The target was the rRNA small subunit methyltransferase F RNA-binding PUA-like domain-containing protein from a Candidatus Pacearchaeota archaeon.

Target sequence: MTIDLLDRTKKKKILEMLEKEYGISQLPHLFIKSGKEKIRIFSGSLSKEELNDLAKTVHVDSIGIKLLTLETFNGEKEGIRLSFDILNMPEIKSQITKNFLEITDEQLSTWLKGDNLDLDIKKENKELKSRFIIIKHNNDFFGIARNQGFLKNYVPKERRLRN

Starting minibinder sequence: MAVVDRRRGELTASGATRAEFRRAAREFVALLTRLSRRDRRRLLRILLGIGPNPPVTLRARPEFLPR

This is the structural model for those sequences.
Amino acid sequence: MTIDLLDRTKKKKILEMLEKEYGISQLPHLFIKSGKEKIRIFSGSLSKEELNDLAKTVHVDSIGIKLLTLETFNGEKEGIRLSFDILNMPEIKSQITKNFLEITDEQLSTWLKGDNLDLDIKKENKELKSRFIIIKHNNDFFGIARNQGFLKNYVPKERRLRN
Amino acid sequence: MAVVDRRRGELTASGATRAEFRRAAREFVALLTRLSRRDRRRLLRILLGIGPNPPVTLRARPEFLPR
């Protein structure tokens, strides 16, 4: 796996997109590009030189937590899909002020099983126009949906109700 | 938690305290007996800078492990 520490300019661009989409404006973490379009965040200390030195003695299989995927479809940017892993971290959760949908207890039960929600957002909430929408129930976030005439469940299989 | 898998030469850490991570990092570096003393100290210094907060999984390159 190729990992790359993002410089200040690239981090700023991602933060501008996060603020626009979700209200997230301040993340003091290092941003790490993992693969093609995935960004991880890392709260420790690591320079580019240190990463290069580390790679001489170890394979870095993973570092940091998943923050987002920069989604493209048919060669065009489609938005930012937040990772499930970070939604309820206090320092991120407190900054999320928009682009979420409150769901009912019954809808949450369906959602937690990994199922889609049969909701047409254009009919139910004309204000939510984003492709990726945070699923909220009471004070907690339960994942990300892709809005495509229904809400497709993007919660990873390993994070669903299995344990 | 911070755990060293001696057979795989692997360090995994997630949600560890500083003390837990420091202990595991020292244990991990100690496995790399074919790495020079200077290079082991460098590696440890880098690992302690990484810290315990984010998840990390590292595997020693096999040429630095004992036979």

All structures and binding effects described here were predicted by computation, and none was measured.

## Step 1: I46K and P62T

The binder carrying I46K and P62T was predicted to bind worse than the starting baseline. In the binder's second helix, I46 had rested against target E50 and L54. Lysine left both for a salt bridge with target D53, while binder R42 lost its own bridge to that aspartate. The loop mutation P62T removed a marginal contact with target H59. Lost nonpolar contact was a plausible cause, although neither mutation was tested alone.

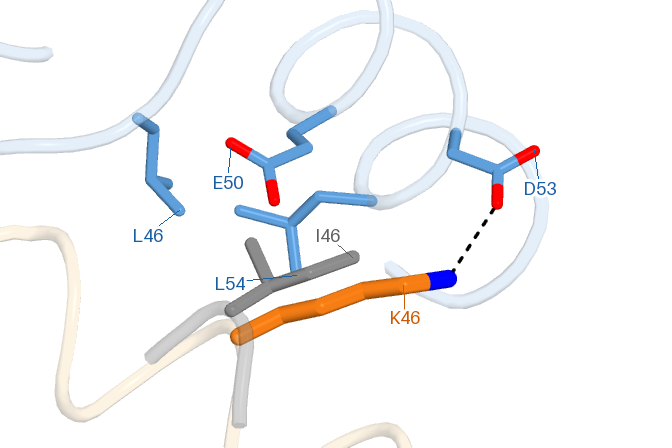
I46K beside target L46, E50, D53 and L54, with the old side chain gray, the new one orange and target residues blue. In every panel, a dashed line is a polar contact in that particular model; the text goes by what most predictions agree on, which may be fewer bonds.

## Step 2: P54A

The computed outcome of P54A was essentially no change. The binder's loop proline had lain against target F42 and G64. Alanine retained only F42, suggesting that the G64 contact was dispensable. The baseline was kept.

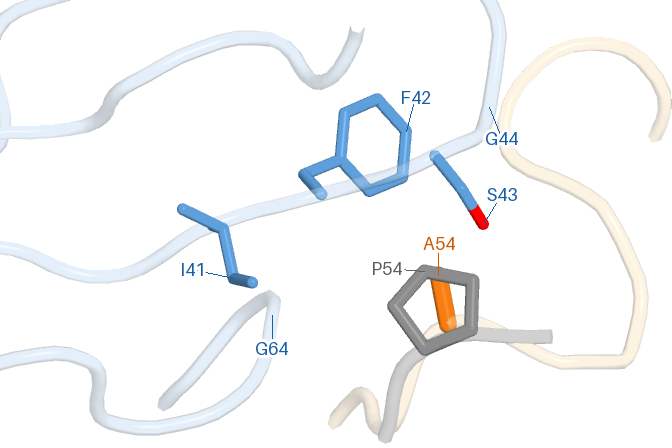
P54A with target I41, F42, S43, G44 and G64.

## Step 3: R61S

With R61S, binding was expected to be poorer. R61, in the loop after the binder's third strand, had extended along target T57, V58 and H59 and hydrogen-bonded to the backbone of target A55. Serine bonded only to target T57, probably being too short to cover this surface, and was not retained.

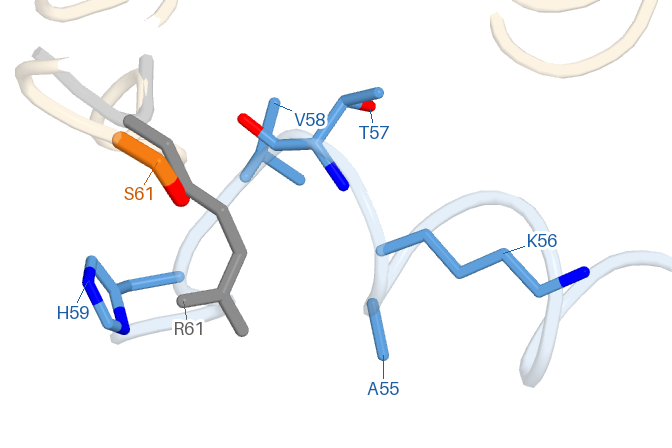
R61S with target A55 through H59.

## Step 4: I46A

The predicted binding outlook for I46A was negative. Alanine still touched target L54 but no longer reached target E50, suggesting that the binder needed a larger side chain here. The baseline stood.

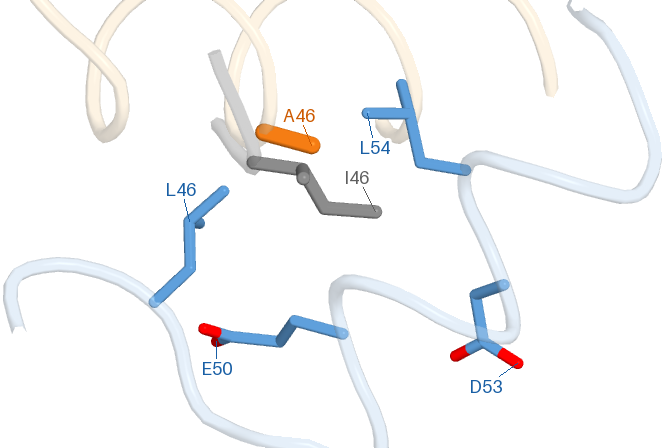
I46A with target L46, E50, D53 and L54.

## Step 5: R61K

R61K left predicted binding about as it was. Unlike serine, lysine preserved arginine's hydrogen bonds and its contacts along target T57, V58 and H59, and also met target K56. A long, flexible side chain seemed sufficient, but the mutation was not adopted.

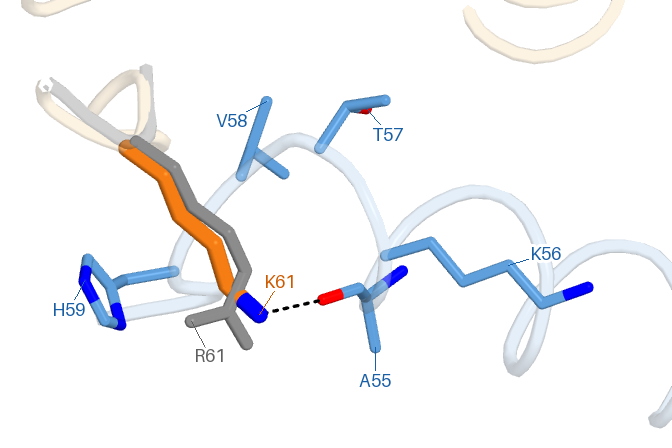
R61K with target A55 through H59.

## Step 6: R59P and A60I

The variant with R59P and A60I was predicted to bind far worse and was discarded. No reliable bound arrangement emerged. In the baseline, R59 on the binder's third strand had formed a backbone hydrogen bond with target H59 and a salt bridge with target D61, whereas the adjacent A60 only grazed the target. Proline lacks both an amide hydrogen and a charge, so it may have disrupted the strand pairing, though isoleucine's bulk could also have contributed.

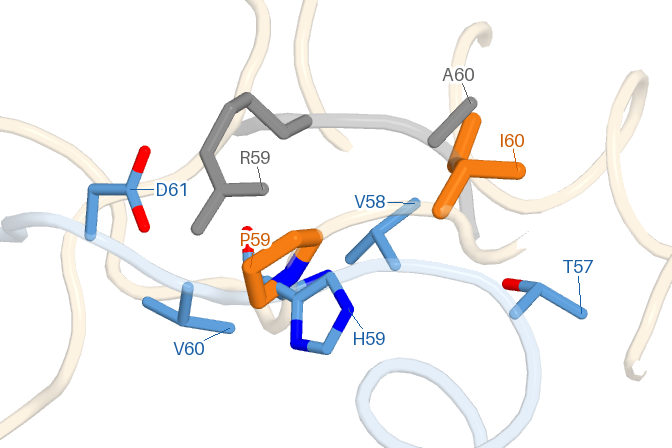
The R59P and A60I variant laid onto the baseline pose, with target T57 through D61.

## Step 7: L32Q and I46L

The modelled outcome of L32Q with I46L was an improvement, and this variant became the baseline. Binder L46 kept isoleucine's contacts with target E50 and L54 and extended to D53. Binder L43 settled against target T57 and V58, and binder G49 gained a hydrogen bond to target S45, although both changes had also appeared in the unfavorable first step. Binder loop residue 32 remained peripheral. Leucine's fit was an attractive explanation, but the mutations were not separated.

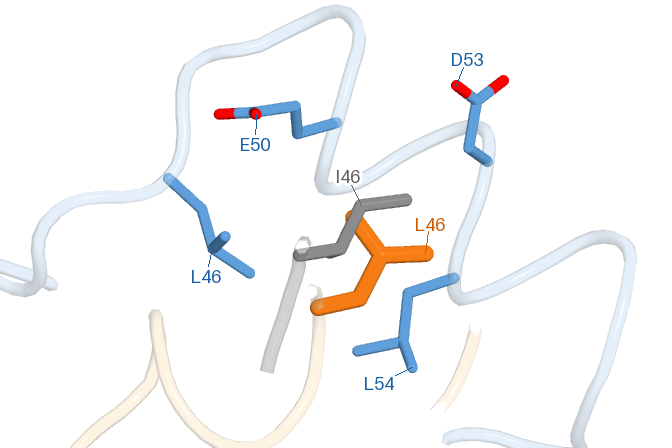
I46L with target L46, E50, D53 and L54.

## Step 8: E10R and L46I

With E10R and L46I, binding was expected to be poorer, and the baseline was kept. E10, on the binder's second strand, had sat near the like-charged target D61. Arginine removed that apparent repulsion but found no stable partner. Isoleucine at binder position 46 touched target L46 but gave up D53. The result was consistent with a preference for leucine, without excluding a cost from E10R.

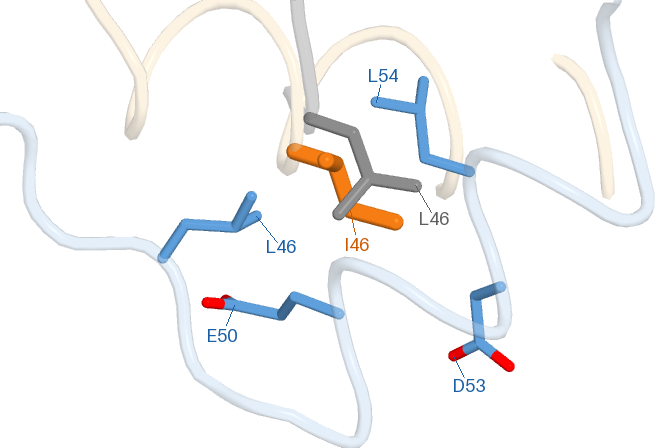
L46I with target L46, E50, D53 and L54.

## Step 9: G49I and V56R

For G49I with V56R, the predicted outlook was strongly negative, and the pair was dropped. The complex could not be modelled with confidence. G49, in the binder's second helix, had hydrogen-bonded through its backbone to target S45, and V56, on its third strand, had lain against target I63. Isoleucine may have obstructed the close backbone approach, or arginine may have placed a charge against a hydrophobic partner.

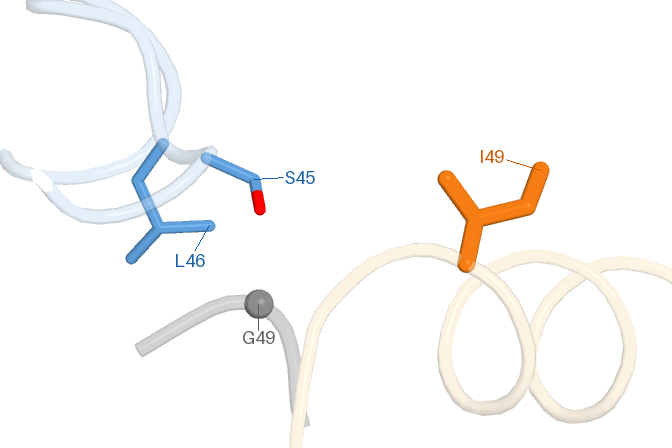
G49I laid onto the baseline pose, with target S45 and L46.

## Step 10: A60L

A60L weakened predicted binding and was not kept. Alanine had only brushed target H59, whereas leucine reached target V58 and V60. However, binder P55 lost its packing against target G64, and binder R61 lost a hydrogen bond to the backbone of target T57. The extra bulk may have disturbed the strand's seating.

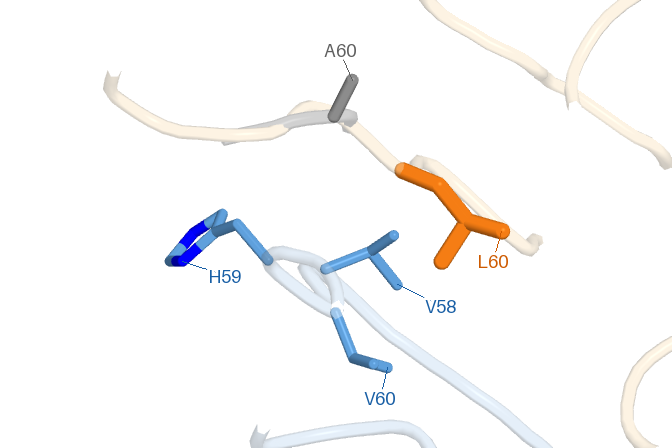
A60L with target V58, H59 and V60, the old binder laid onto the new pose.

## Step 11: L46A

The L46A variant was predicted to bind far worse than the baseline, which was retained. Alanine kept target L54 but lost E50 and D53. Binder G49 also lost a hydrogen bond to target S45, and binder I50 lost contact with target I63. A large residue at position 46 thus appeared to help seat the neighboring helical turn.

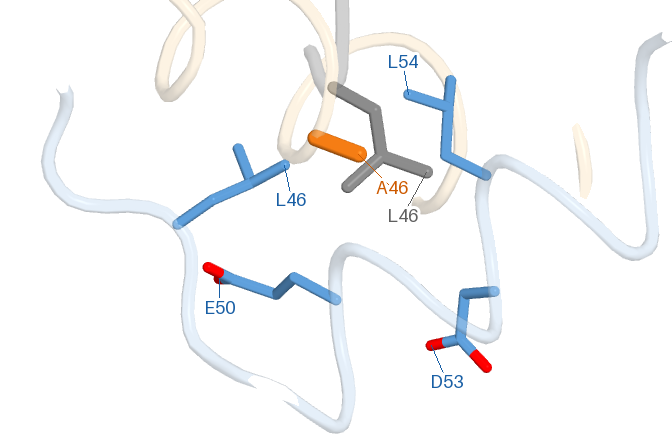
L46A with target L46, E50, D53 and L54.

## Step 12: L46R and P54L

The computed outcome of L46R with P54L was no clear change, so the baseline stood. Arginine gave up target L54 but lay against E50 and formed salt bridges with both E50 and D53. Leucine at binder position 54 added target G64 and I65 to the existing F42 contact. Either the salt bridges or this added packing might have offset the lost hydrophobic contact.

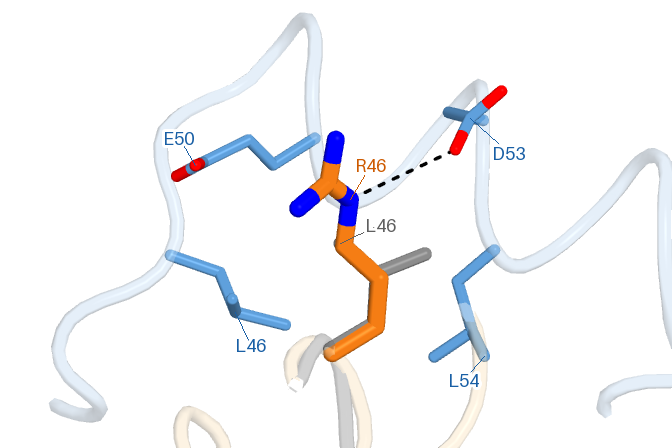
L46R with target L46, E50, D53 and L54.

## Step 13: P54N

With P54N, binding was expected to be better, and the variant became the baseline. Asparagine preserved proline's contact with target F42 and added a hydrogen bond to the backbone of target S43. That bond, which neither alanine nor leucine had supplied, probably accounted for the gain, despite binder L35 losing contact with target T57.

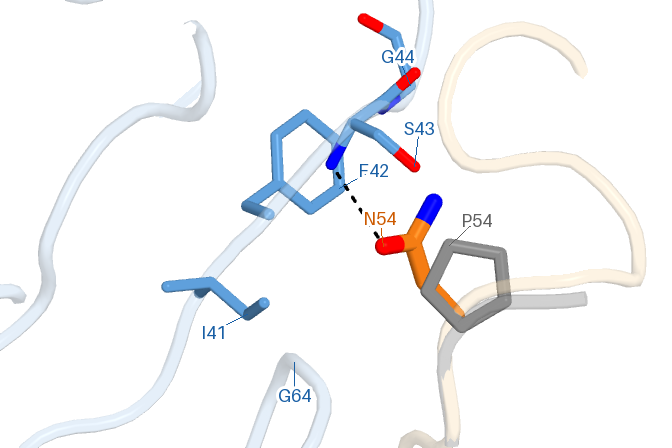
P54N with target I41, F42, S43, G44 and G64.

## Step 14: A60S

The predicted outlook for A60S was neutral, and it was not adopted. Like alanine, serine merely skimmed target H59. Its tolerance, set against the cost of leucine, suggested that this binder position suited small residues.

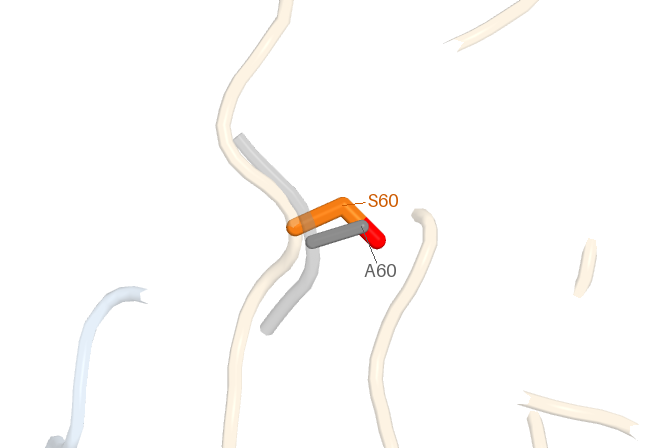
A60S, with no target residue close enough to be drawn.

## Step 15: I50F and P55Q

Together, I50F and P55Q left predicted binding roughly unchanged and were not retained. In the binder's second helix, F50 added target F42 and L46 to isoleucine's contacts with L54 and I63. In the following loop, Q55 kept proline's backbone bond to target G64 and lost I65, while touching K66 and hydrogen-bonding to R40, I63 and D85. The contacts did not explain why this richer network brought no gain.

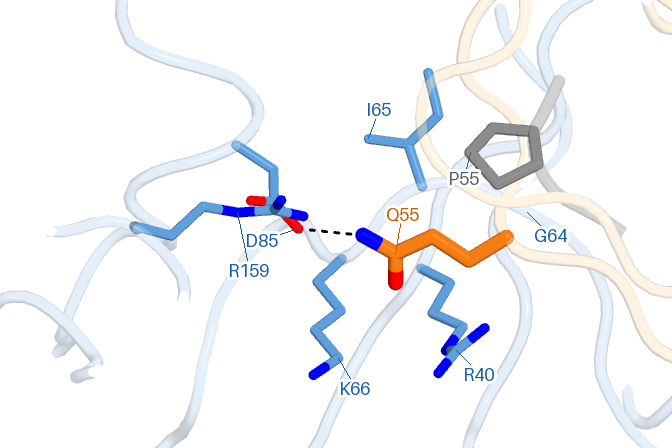
P55Q with target R40, G64, I65, K66, D85 and R159.

## Step 16: R61Q

The R61Q variant was predicted to bind much as the baseline did and was not adopted. Glutamine lost target A55 and H59 but still lay along T57 and V58 and bonded to the backbone of K56 and T57. Considered with lysine and serine, it suggested that reach mattered more than charge at binder position 61.

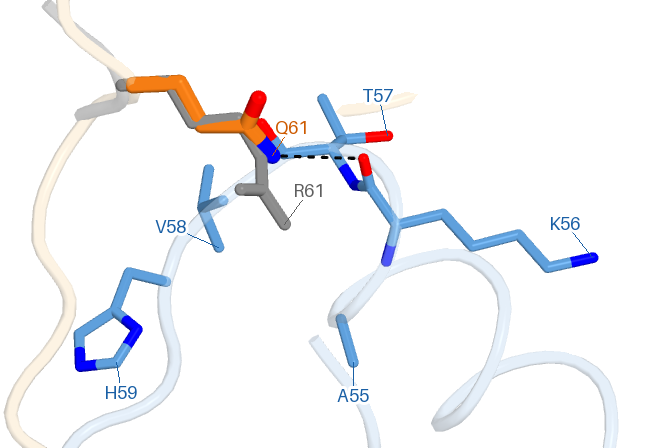
R61Q with target A55 through H59.

## The resulting design and the target's preferences

The best design carried L32Q, I46L and P54N. Its interface was modelled with confidence, and it was predicted to bind far better than the starting binder.

Final sequence: MAVVDRRRGELTASGATRAEFRRAAREFVALQTRLSRRDRRRLLRLLLGIGPNNPVTLRARPEFLPR

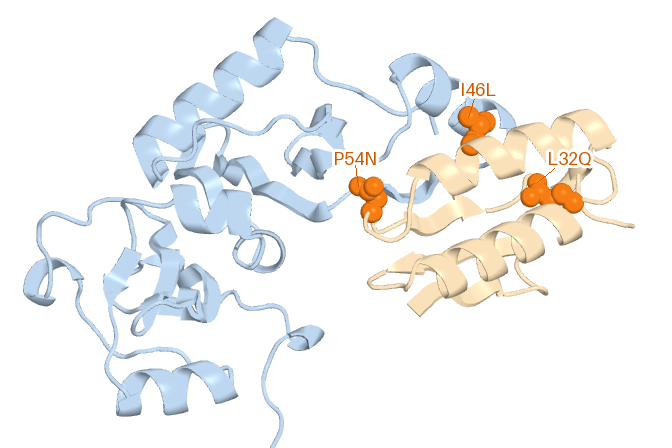
The final complex, with the target pale blue, the binder pale orange and side chains differing from the start as orange spheres.

The predictions favored a binder whose residues 55 to 59 paired along target H59 to G64, with V56 and L58 providing hydrophobic contact and R59 bridging to target D61. On the helix, they favored a large residue at binder position 46, with leucine spanning target E50, D53 and L54 in the best design. Binder position 54 benefited from asparagine bonding to the backbone of target S43, and position 61 suited a long polar side chain, charged or neutral.

They disfavored alanine at binder position 46, serine at 61 and bulk at 60. Proline at 59, isoleucine at 49 and arginine at 56 also warranted caution, although each was tested only alongside another mutation.